Interviewer: What surface of the target does this binder cover?

Designer: The target is an RNA-binding protein from Flavobacteriales, and the binder, an antibody Fv, covers a patch of helices, loops and neighbouring strand that carries both hydrophobic and charged side chains. All structures and outcomes here are computed rather than measured.

Interviewer: These are the starting sequences, numbered sequentially along each chain rather than by an antibody scheme.

Target: MSETRQTFGIHTEYIDLLQFLKATGIAATGGEAKAIVDEGFVTVNGEAESRRRRKLRPGDTLDLALDPAEAWVISEREA

Starting binder: VH: QVQLVQSGAEVKKPGASVKVSCKAFGYNFTSRYLHWVRQAPGQGLEWVGWINTGSGDTNYAQKFQGRVTMTRDTSISTAYMELSRLRSDDTAVYYCARMGGWYYETGIWGQGTMVTVSS VL: DIQMTQSPSSVSASVGDRVTIACRASESIDTDLNWYQQRPGKAPQLLIYAASNLYSGVPSRFSGSGSGTDFTLTINSLQPEDFATYYCQQDESDPLTFGGGTKLEIK

Modelled complex:
């Protein structure tokens, strides 16, 4: 509830959800990232997310029902 | 500055074991997967496996199952790869690497450790 | 296991040329494909991740394209420092696998 969100900065307009999971190291492979999404572990902006290629933009929040749980926010980063 | 620094070159006889270290600088060592990749002289790249440096979980390529052990010591931000029952075709440069590319903290490779196995 | 087939195995080119290197996966890997450059005696260096994204600090003359099974690395206007060996690599599933490499040589 009161956990601090980790920040993930992007220099592009968006990052898709699968790439985010790989980029953060939450998933070791694309297949693992797909499983995480398909099995219902991802919430984006407070709503369950099942779209593997959901576009994530600065300001979007993610809650990951992992053990331990993880909370993230997408931010803008200069290249 | 994010960096992976590996231990020095090793010369071993067939049947021995080698343990290569990979020390991480400039990022949270326990938050990401670390991969090991090898390259025989004049040859391409071959994945050995990964370790989750937070949990200690590992996954090895089938050809190394039973001969490789990956561990880590979180107190000194160091990962290890041990390869046992060495043979001459294990002669290679062994790299540790953080895979991915979105951040400069990922996509980083150690400088490599030459392991030579000869009689 | 997903096999990566890279072609050509070597190419001779001149400074200023455009070079294209192909990589094919034995089954779909979506866009889970990376490209590396390796100079002799050095560790591989990431160029392109997720098929088409330029890694930090990599010159814009490098580009990647493709999805599914067929991928291309393109180098526009070759520079002297680009003469190296290039590898593709899939990270769709374990075991991670690399192409056989393409050696880019000065003509």
């Amino acid at each position: 509830m009161s956990e601090t969100r980790q920040t993930f900065g992007i220099h592009t307009e968006y990052i898709d959800l699968l790439q985010f999971l790989k980029a953060t190291g939450i998933a070791a492979t694309g297949g693992e990232a797909k499983a995480i999404v398909d099995e219902g572990f991802v919430t984006v902006n407070g709503e369950a997310e099942s779209r593997r290629r959901r576009k994530l933009r600065p300001g979007d929040t993610l809650d990951l029902a992992l053990d331990p749980a993880e909370a993230w926010v997408i931010s803008e980063r200069e290249a | 500055q994010v960096q992976l620094v590996q231990s020095g070159a090793e010369v071993k006889k067939p049947g021995a074991s080698v343990k290569v270290s990979c020390k991480a600088f400039g990022y949270n060592f326990t938050s990401r997967y670390l991969h090991w990749v090898r390259q025989a002289p004049g040859q391409g790249l071959e994945w050995v496996g990964w370790i989750n440096t937070g949990s200690g979980d590992t996954n090895y390529a089938q050809k190394f199952q039973g001969r490789v052990t990956m561990t880590r010591d979180t107190s000194i931000s160091t990962a290890y790869m041990e390869l046992s029952r060495l043979r001459s075709d294990d002669t290679a440069v062994y790299y540790c690497a953080r895979m991915g590319g979105w951040y400069y903290e990922t996509g980083i490779w150690g400088q490599g450790t030459m392991v030579t196995v000869s009689s | 296991d997903i096999q990566m087939t890279q072609s050509p195995s070597s190419v001779s080119a001149s400074v200023g040329d455009r070079v294209t290197i192909a990589c094919r996966a034995s089954e779909s890997i979506d866009t889970d494909l990376n490209w590396y450059q390796q100079r002799p005696g050095k560790a591989p260096q990431l160029l392109i991740y997720a098929a088409s994204n330029l890694y930090s600090g990599v010159p814009s003359r490098f580009s990647g394209s493709g999805s599914g099974t067929d991928f291309t690395l393109t180098i526009n206007s070759l520079q002297p420092e680009d003469f190296a060996t290039y590898y593709c690599q899939q990270d769709e599933s374990d075991p991670l696998t690399f192409g056989g490499g393409t050696k880019l040589e000065i003509k």

What does heavy R32K, in CDR-H1, do?

Designer: Predicted binding is about the same, so arginine stays. Arginine hydrogen-bonds to the backbone of target T24 and rests against T24 and G25. Lysine keeps the charge and the hydrogen bond but gives up the packing, which appears dispensable here.

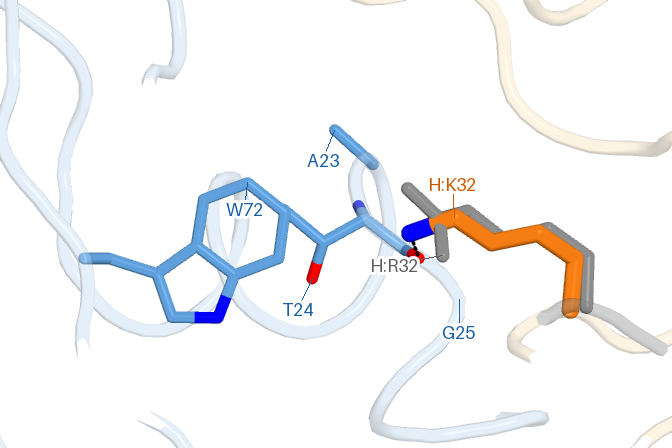
Heavy R32K, with the old side chain gray, the new one orange, and target A23, T24, G25 and W72 blue. In every panel, a dashed line is a polar contact in that particular model; some don't hold up in repeat predictions, and the text doesn't count them.

Interviewer: And heavy Y103E, in CDR-H3?

Designer: It scores level with the start and is not kept. Tyrosine lies against target F8, G9 and R77 and hydrogen-bonds to the G9 backbone. Glutamate retains only the F8 contact. Gains elsewhere, such as heavy R32 meeting target I26, may compensate.

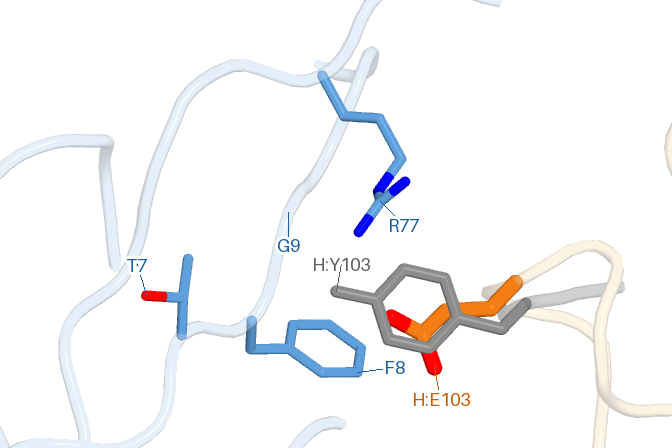
Heavy Y103E beside target F8, G9 and R77.

Interviewer: What about heavy Y103F?

Designer: Computed binding is essentially unchanged, and tyrosine stays. The ring still meets target F8 and R77, but the hydrogen bond to G9 disappears, suggesting that this pose depends little on it.

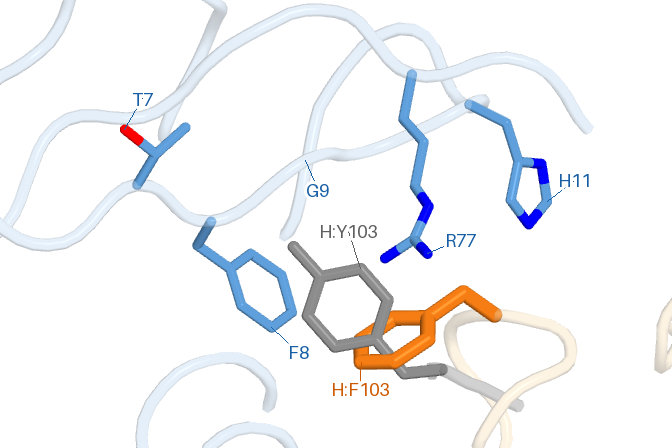
Heavy Y103F near target F8, G9, H11 and R77.

Interviewer: How does light D32T, in CDR-L1, fare?

Designer: It ranks worse than the start. Aspartate forms a salt bridge with target K22, which neutral threonine cannot make. That is a plausible cause, though the candidate has no reliable pose in which to check it.

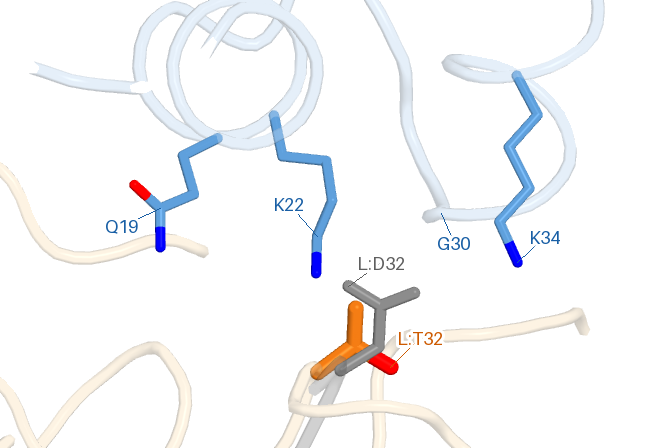
Light D32T with target Q19, K22, G30 and K34.

Interviewer: And next door, light T31D?

Designer: Predicted binding is stronger, making this the best design so far. Threonine only grazes target Q19, whereas aspartate hydrogen-bonds to it and forms a salt bridge with target R53. Those gains seem to outweigh the nearby negative charge of target D16 and a lost hydrogen bond between heavy Y33 and target E32.

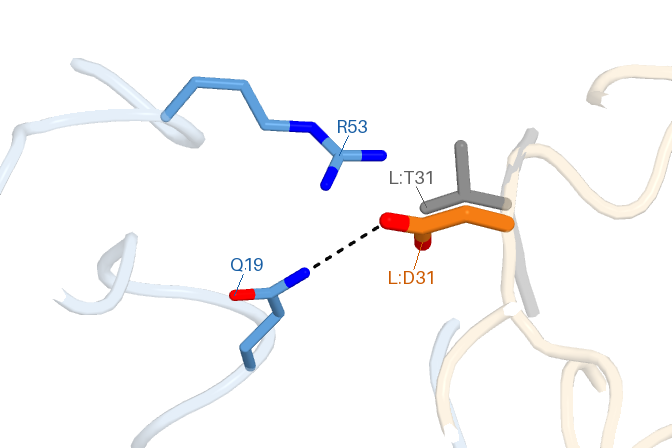
Light T31D beside target Q19 and R53.

Interviewer: With light D31 carried forward, what does heavy Y103E do?

Designer: Computed binding now goes down. Glutamate touches target F8 and I10 but loses tyrosine's contact with R77 and its hydrogen bond to the G9 backbone. Light D30 also loses a salt bridge to target R53. A charge may sit poorly against those hydrophobic residues, though the earlier neutral result shows that the cost depends on the surrounding design.

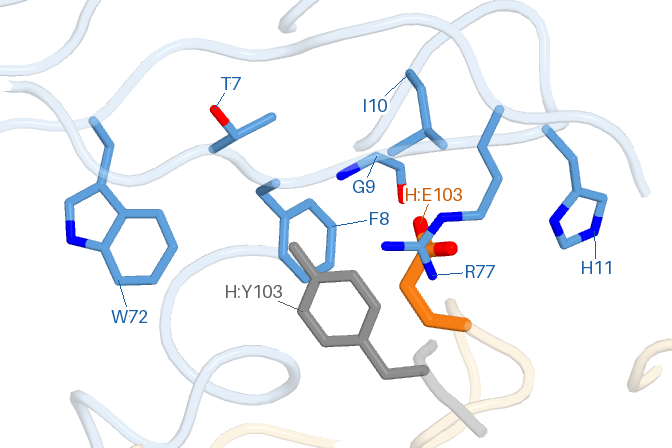
Heavy Y103E among target F8, G9, I10 and R77.

Interviewer: What happens with light D30N, in CDR-L1?

Designer: It scores far below the best design so far. Aspartate pairs with target K34 and R53, and asparagine has nearly the same shape without the charge. Charge is therefore the likely requirement, but the new pose is too uncertain to describe.

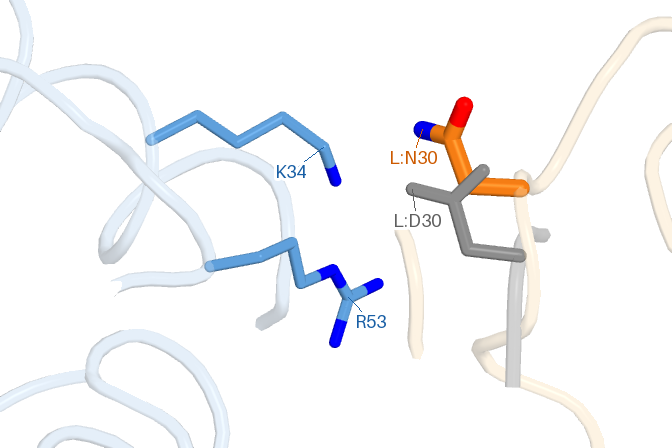
Light D30N with target K34 and R53.

Interviewer: And heavy W50M, in CDR-H2?

Designer: The substitution is predicted to be harmless, but brings no gain and is not kept. Methionine rests on target A28 as tryptophan does, so a flexible hydrophobic side chain seems sufficient. Light D30 loses its bridge to target R53 here too, hinting that K34 is its more important partner.

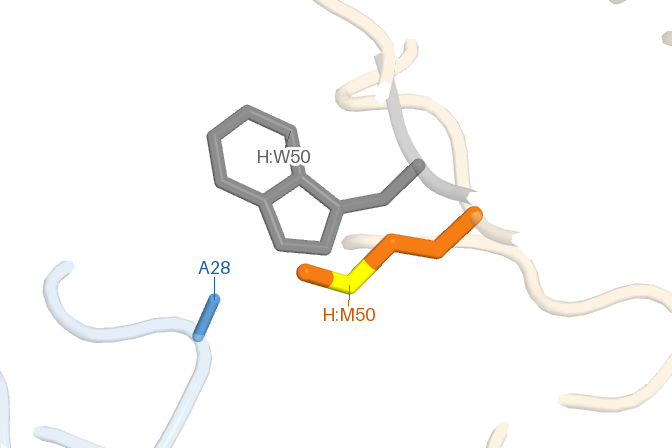
Heavy W50M next to target A28.

Interviewer: What does heavy W102L do in CDR-H3?

Designer: Predicted binding is weaker. Tryptophan spreads across target F8, I15, Q19 and A23, while its backbone hydrogen-bonds to R77. Leucine holds only I15, and nothing is gained elsewhere to offset the loss.

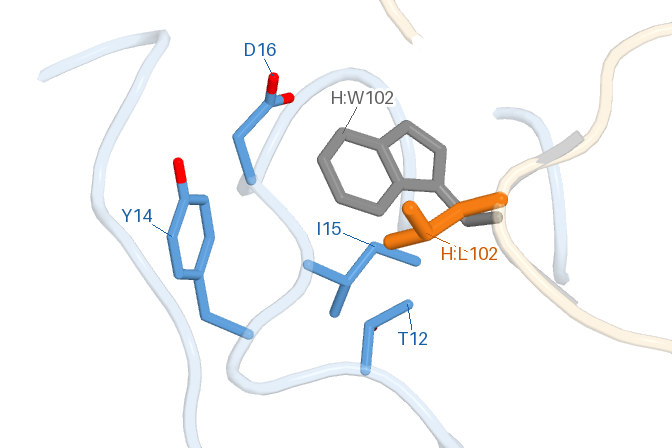
Heavy W102L near target T12, Y14, I15 and D16, with the old binder laid onto the new pose.

Interviewer: And heavy W102G?

Designer: Computed binding goes up, and this becomes the best design so far. Glycine makes no lasting contact itself, but heavy G100 gains a backbone-to-backbone hydrogen bond with target A23, and heavy Y103 now meets target I10 and hydrogen-bonds to T12. Glycine's flexibility and lack of a side chain may let the loop settle differently, whereas leucine sheds tryptophan's contacts without granting that freedom.

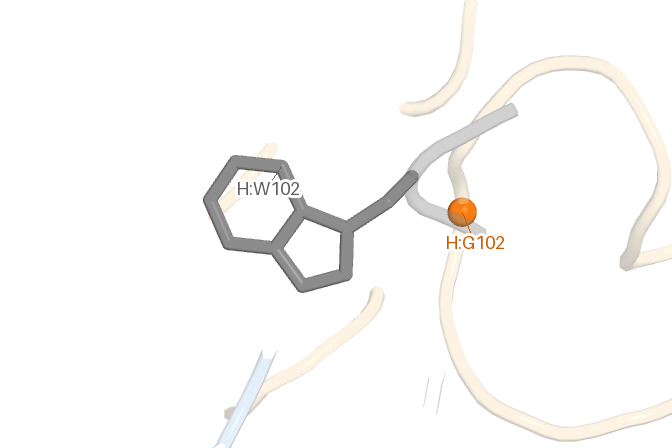
Heavy W102G, with the old binder laid onto the new pose and no target residue close enough to draw.

Interviewer: How does light D94V, in CDR-L3, compare?

Designer: It ranks better and is carried forward with light D31 and heavy G102. Both aspartate and valine merely brush target T29, so local contacts do not explain the result. Heavy Y104 gains a hydrogen bond to the backbone of target H11, possibly an indirect effect.

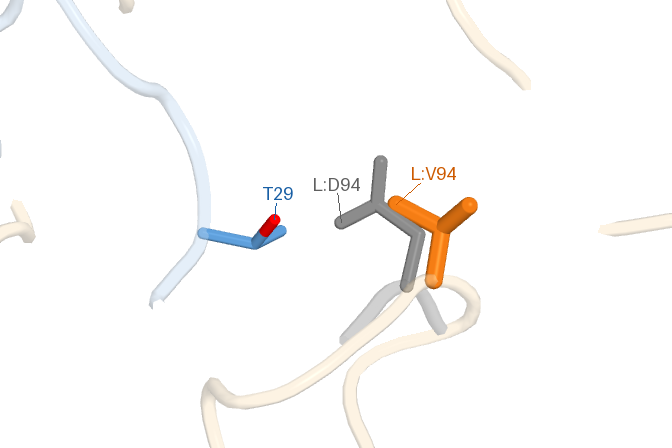
Light D94V beside target T29.

Interviewer: What does heavy Y103H do in this design?

Designer: It scores below the best design so far. Tyrosine now nestles among target F8, I10, H11, I15 and A23, with hydrogen bonds to T12 and the H11 backbone. The smaller, more polar histidine finds no stable contact, and neighbouring heavy Y104 loses its hydrogen bonds to H11. Tyrosine appears to anchor the loop in this pose.

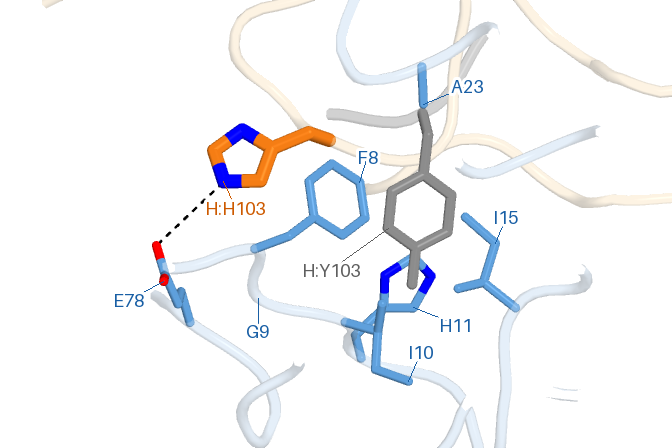
Heavy Y103H among target F8, I10, H11, I15 and A23.

Interviewer: And light D32K?

Designer: Predicted binding is far weaker. Aspartate here bridges target K22 and K34, while lysine only rests against G30. The substitution removes those salt bridges and brings a positive charge near positive residues. Together with the threonine result, this suggests that the position needs an acid.

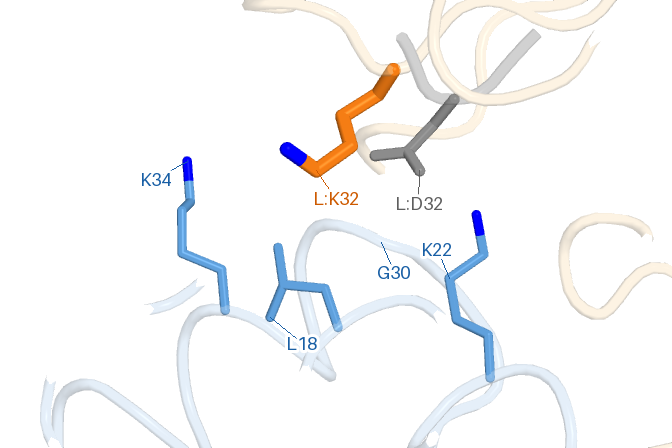
Light D32K with target L18, K22, G30 and K34.

Interviewer: What about heavy Y103R?

Designer: This candidate ranks far worse. Arginine leaves tyrosine's largely hydrophobic site and only skims target R77 and A79, while heavy Y104 loses its packing against target G9 and its hydrogen bonds to H11. A long, charged side chain seems a poor replacement for the ring.

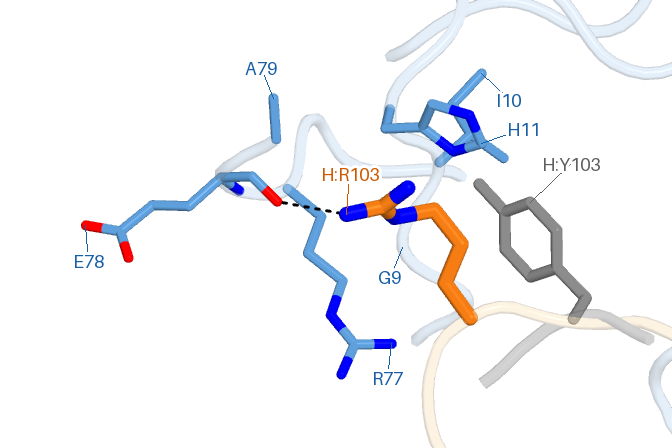
Heavy Y103R near target I10, H11, R77 and A79, with the old binder laid onto the new pose.

Interviewer: How does heavy R32K fare on this background?

Designer: Computed binding holds steady, and arginine remains. Both residues lie against target G25 and I26 and form a salt bridge with E70. Lysine loses the hydrogen bond to the G25 backbone but adds contact with T24, so either positive side chain seems to serve.

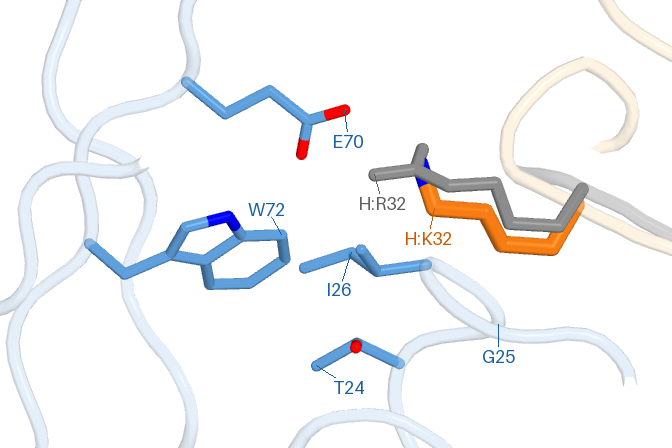
Heavy R32K beside target T24, G25, I26 and E70.

Interviewer: And light S93L, in CDR-L3?

Designer: It ranks about the same and is not kept. Serine and leucine both scarcely reach target T29. Heavy Y104 loses its packing against target G9 and its hydrogen bonds to H11 at no evident cost, a reason for caution in crediting those contacts for other outcomes.

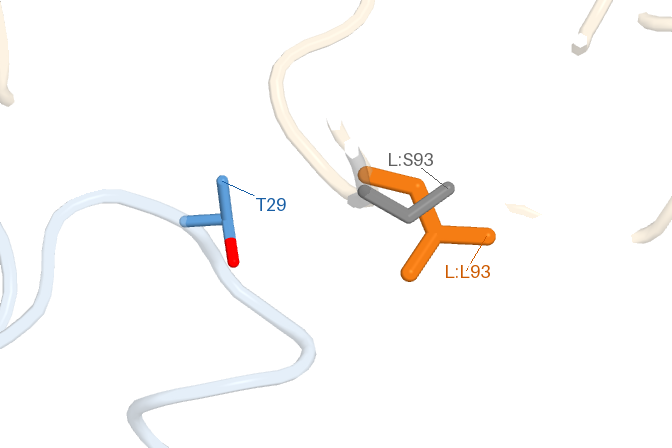
Light S93L next to target T29.

Interviewer: Which design ranks best overall?

Designer: The one carrying light T31D + heavy W102G + light D94V. It scores far above the start, and its interface is predicted with moderate confidence.

Final binder: VH: QVQLVQSGAEVKKPGASVKVSCKAFGYNFTSRYLHWVRQAPGQGLEWVGWINTGSGDTNYAQKFQGRVTMTRDTSISTAYMELSRLRSDDTAVYYCARMGGGYYETGIWGQGTMVTVSS VL: DIQMTQSPSSVSASVGDRVTIACRASESIDDDLNWYQQRPGKAPQLLIYAASNLYSGVPSRFSGSGSGTDFTLTINSLQPEDFATYYCQQDESVPLTFGGGTKLEIK

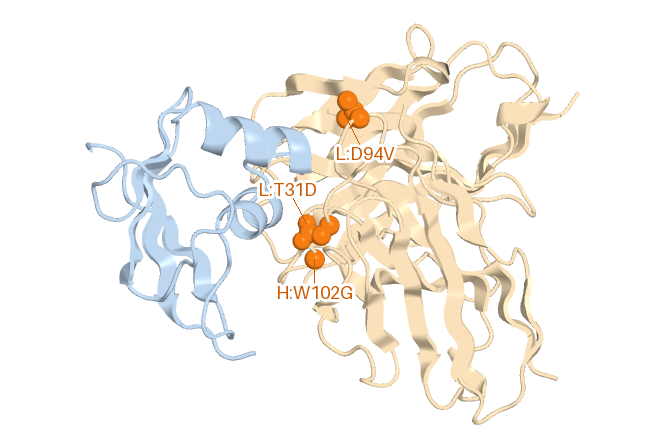
The whole final complex, with the target pale blue, the binder pale orange and the side chains that differ from the start as orange spheres.

Interviewer: What does this target want from a binder?

Designer: The predictions favor an acidic light chain facing target K22, K34 and R53. Light D30, D31 and D32 supply that charge, joined by light D91 and E92, whose salt bridges no candidate tests directly.

In the heavy chain, they favor tyrosine at 103 against target F8, I10, I15 and A23, with glycine at 102 apparently letting it settle there. Heavy 32 accepts arginine or lysine, and heavy 50 tolerates methionine for tryptophan. At light 94, valine is favored over aspartate for unclear reasons.

They argue against neutralizing light D30 or D32, reversing the charge of light D32, placing leucine at heavy 102, or putting histidine or a charged residue at heavy 103, particularly once its tyrosine occupies the hydrophobic site.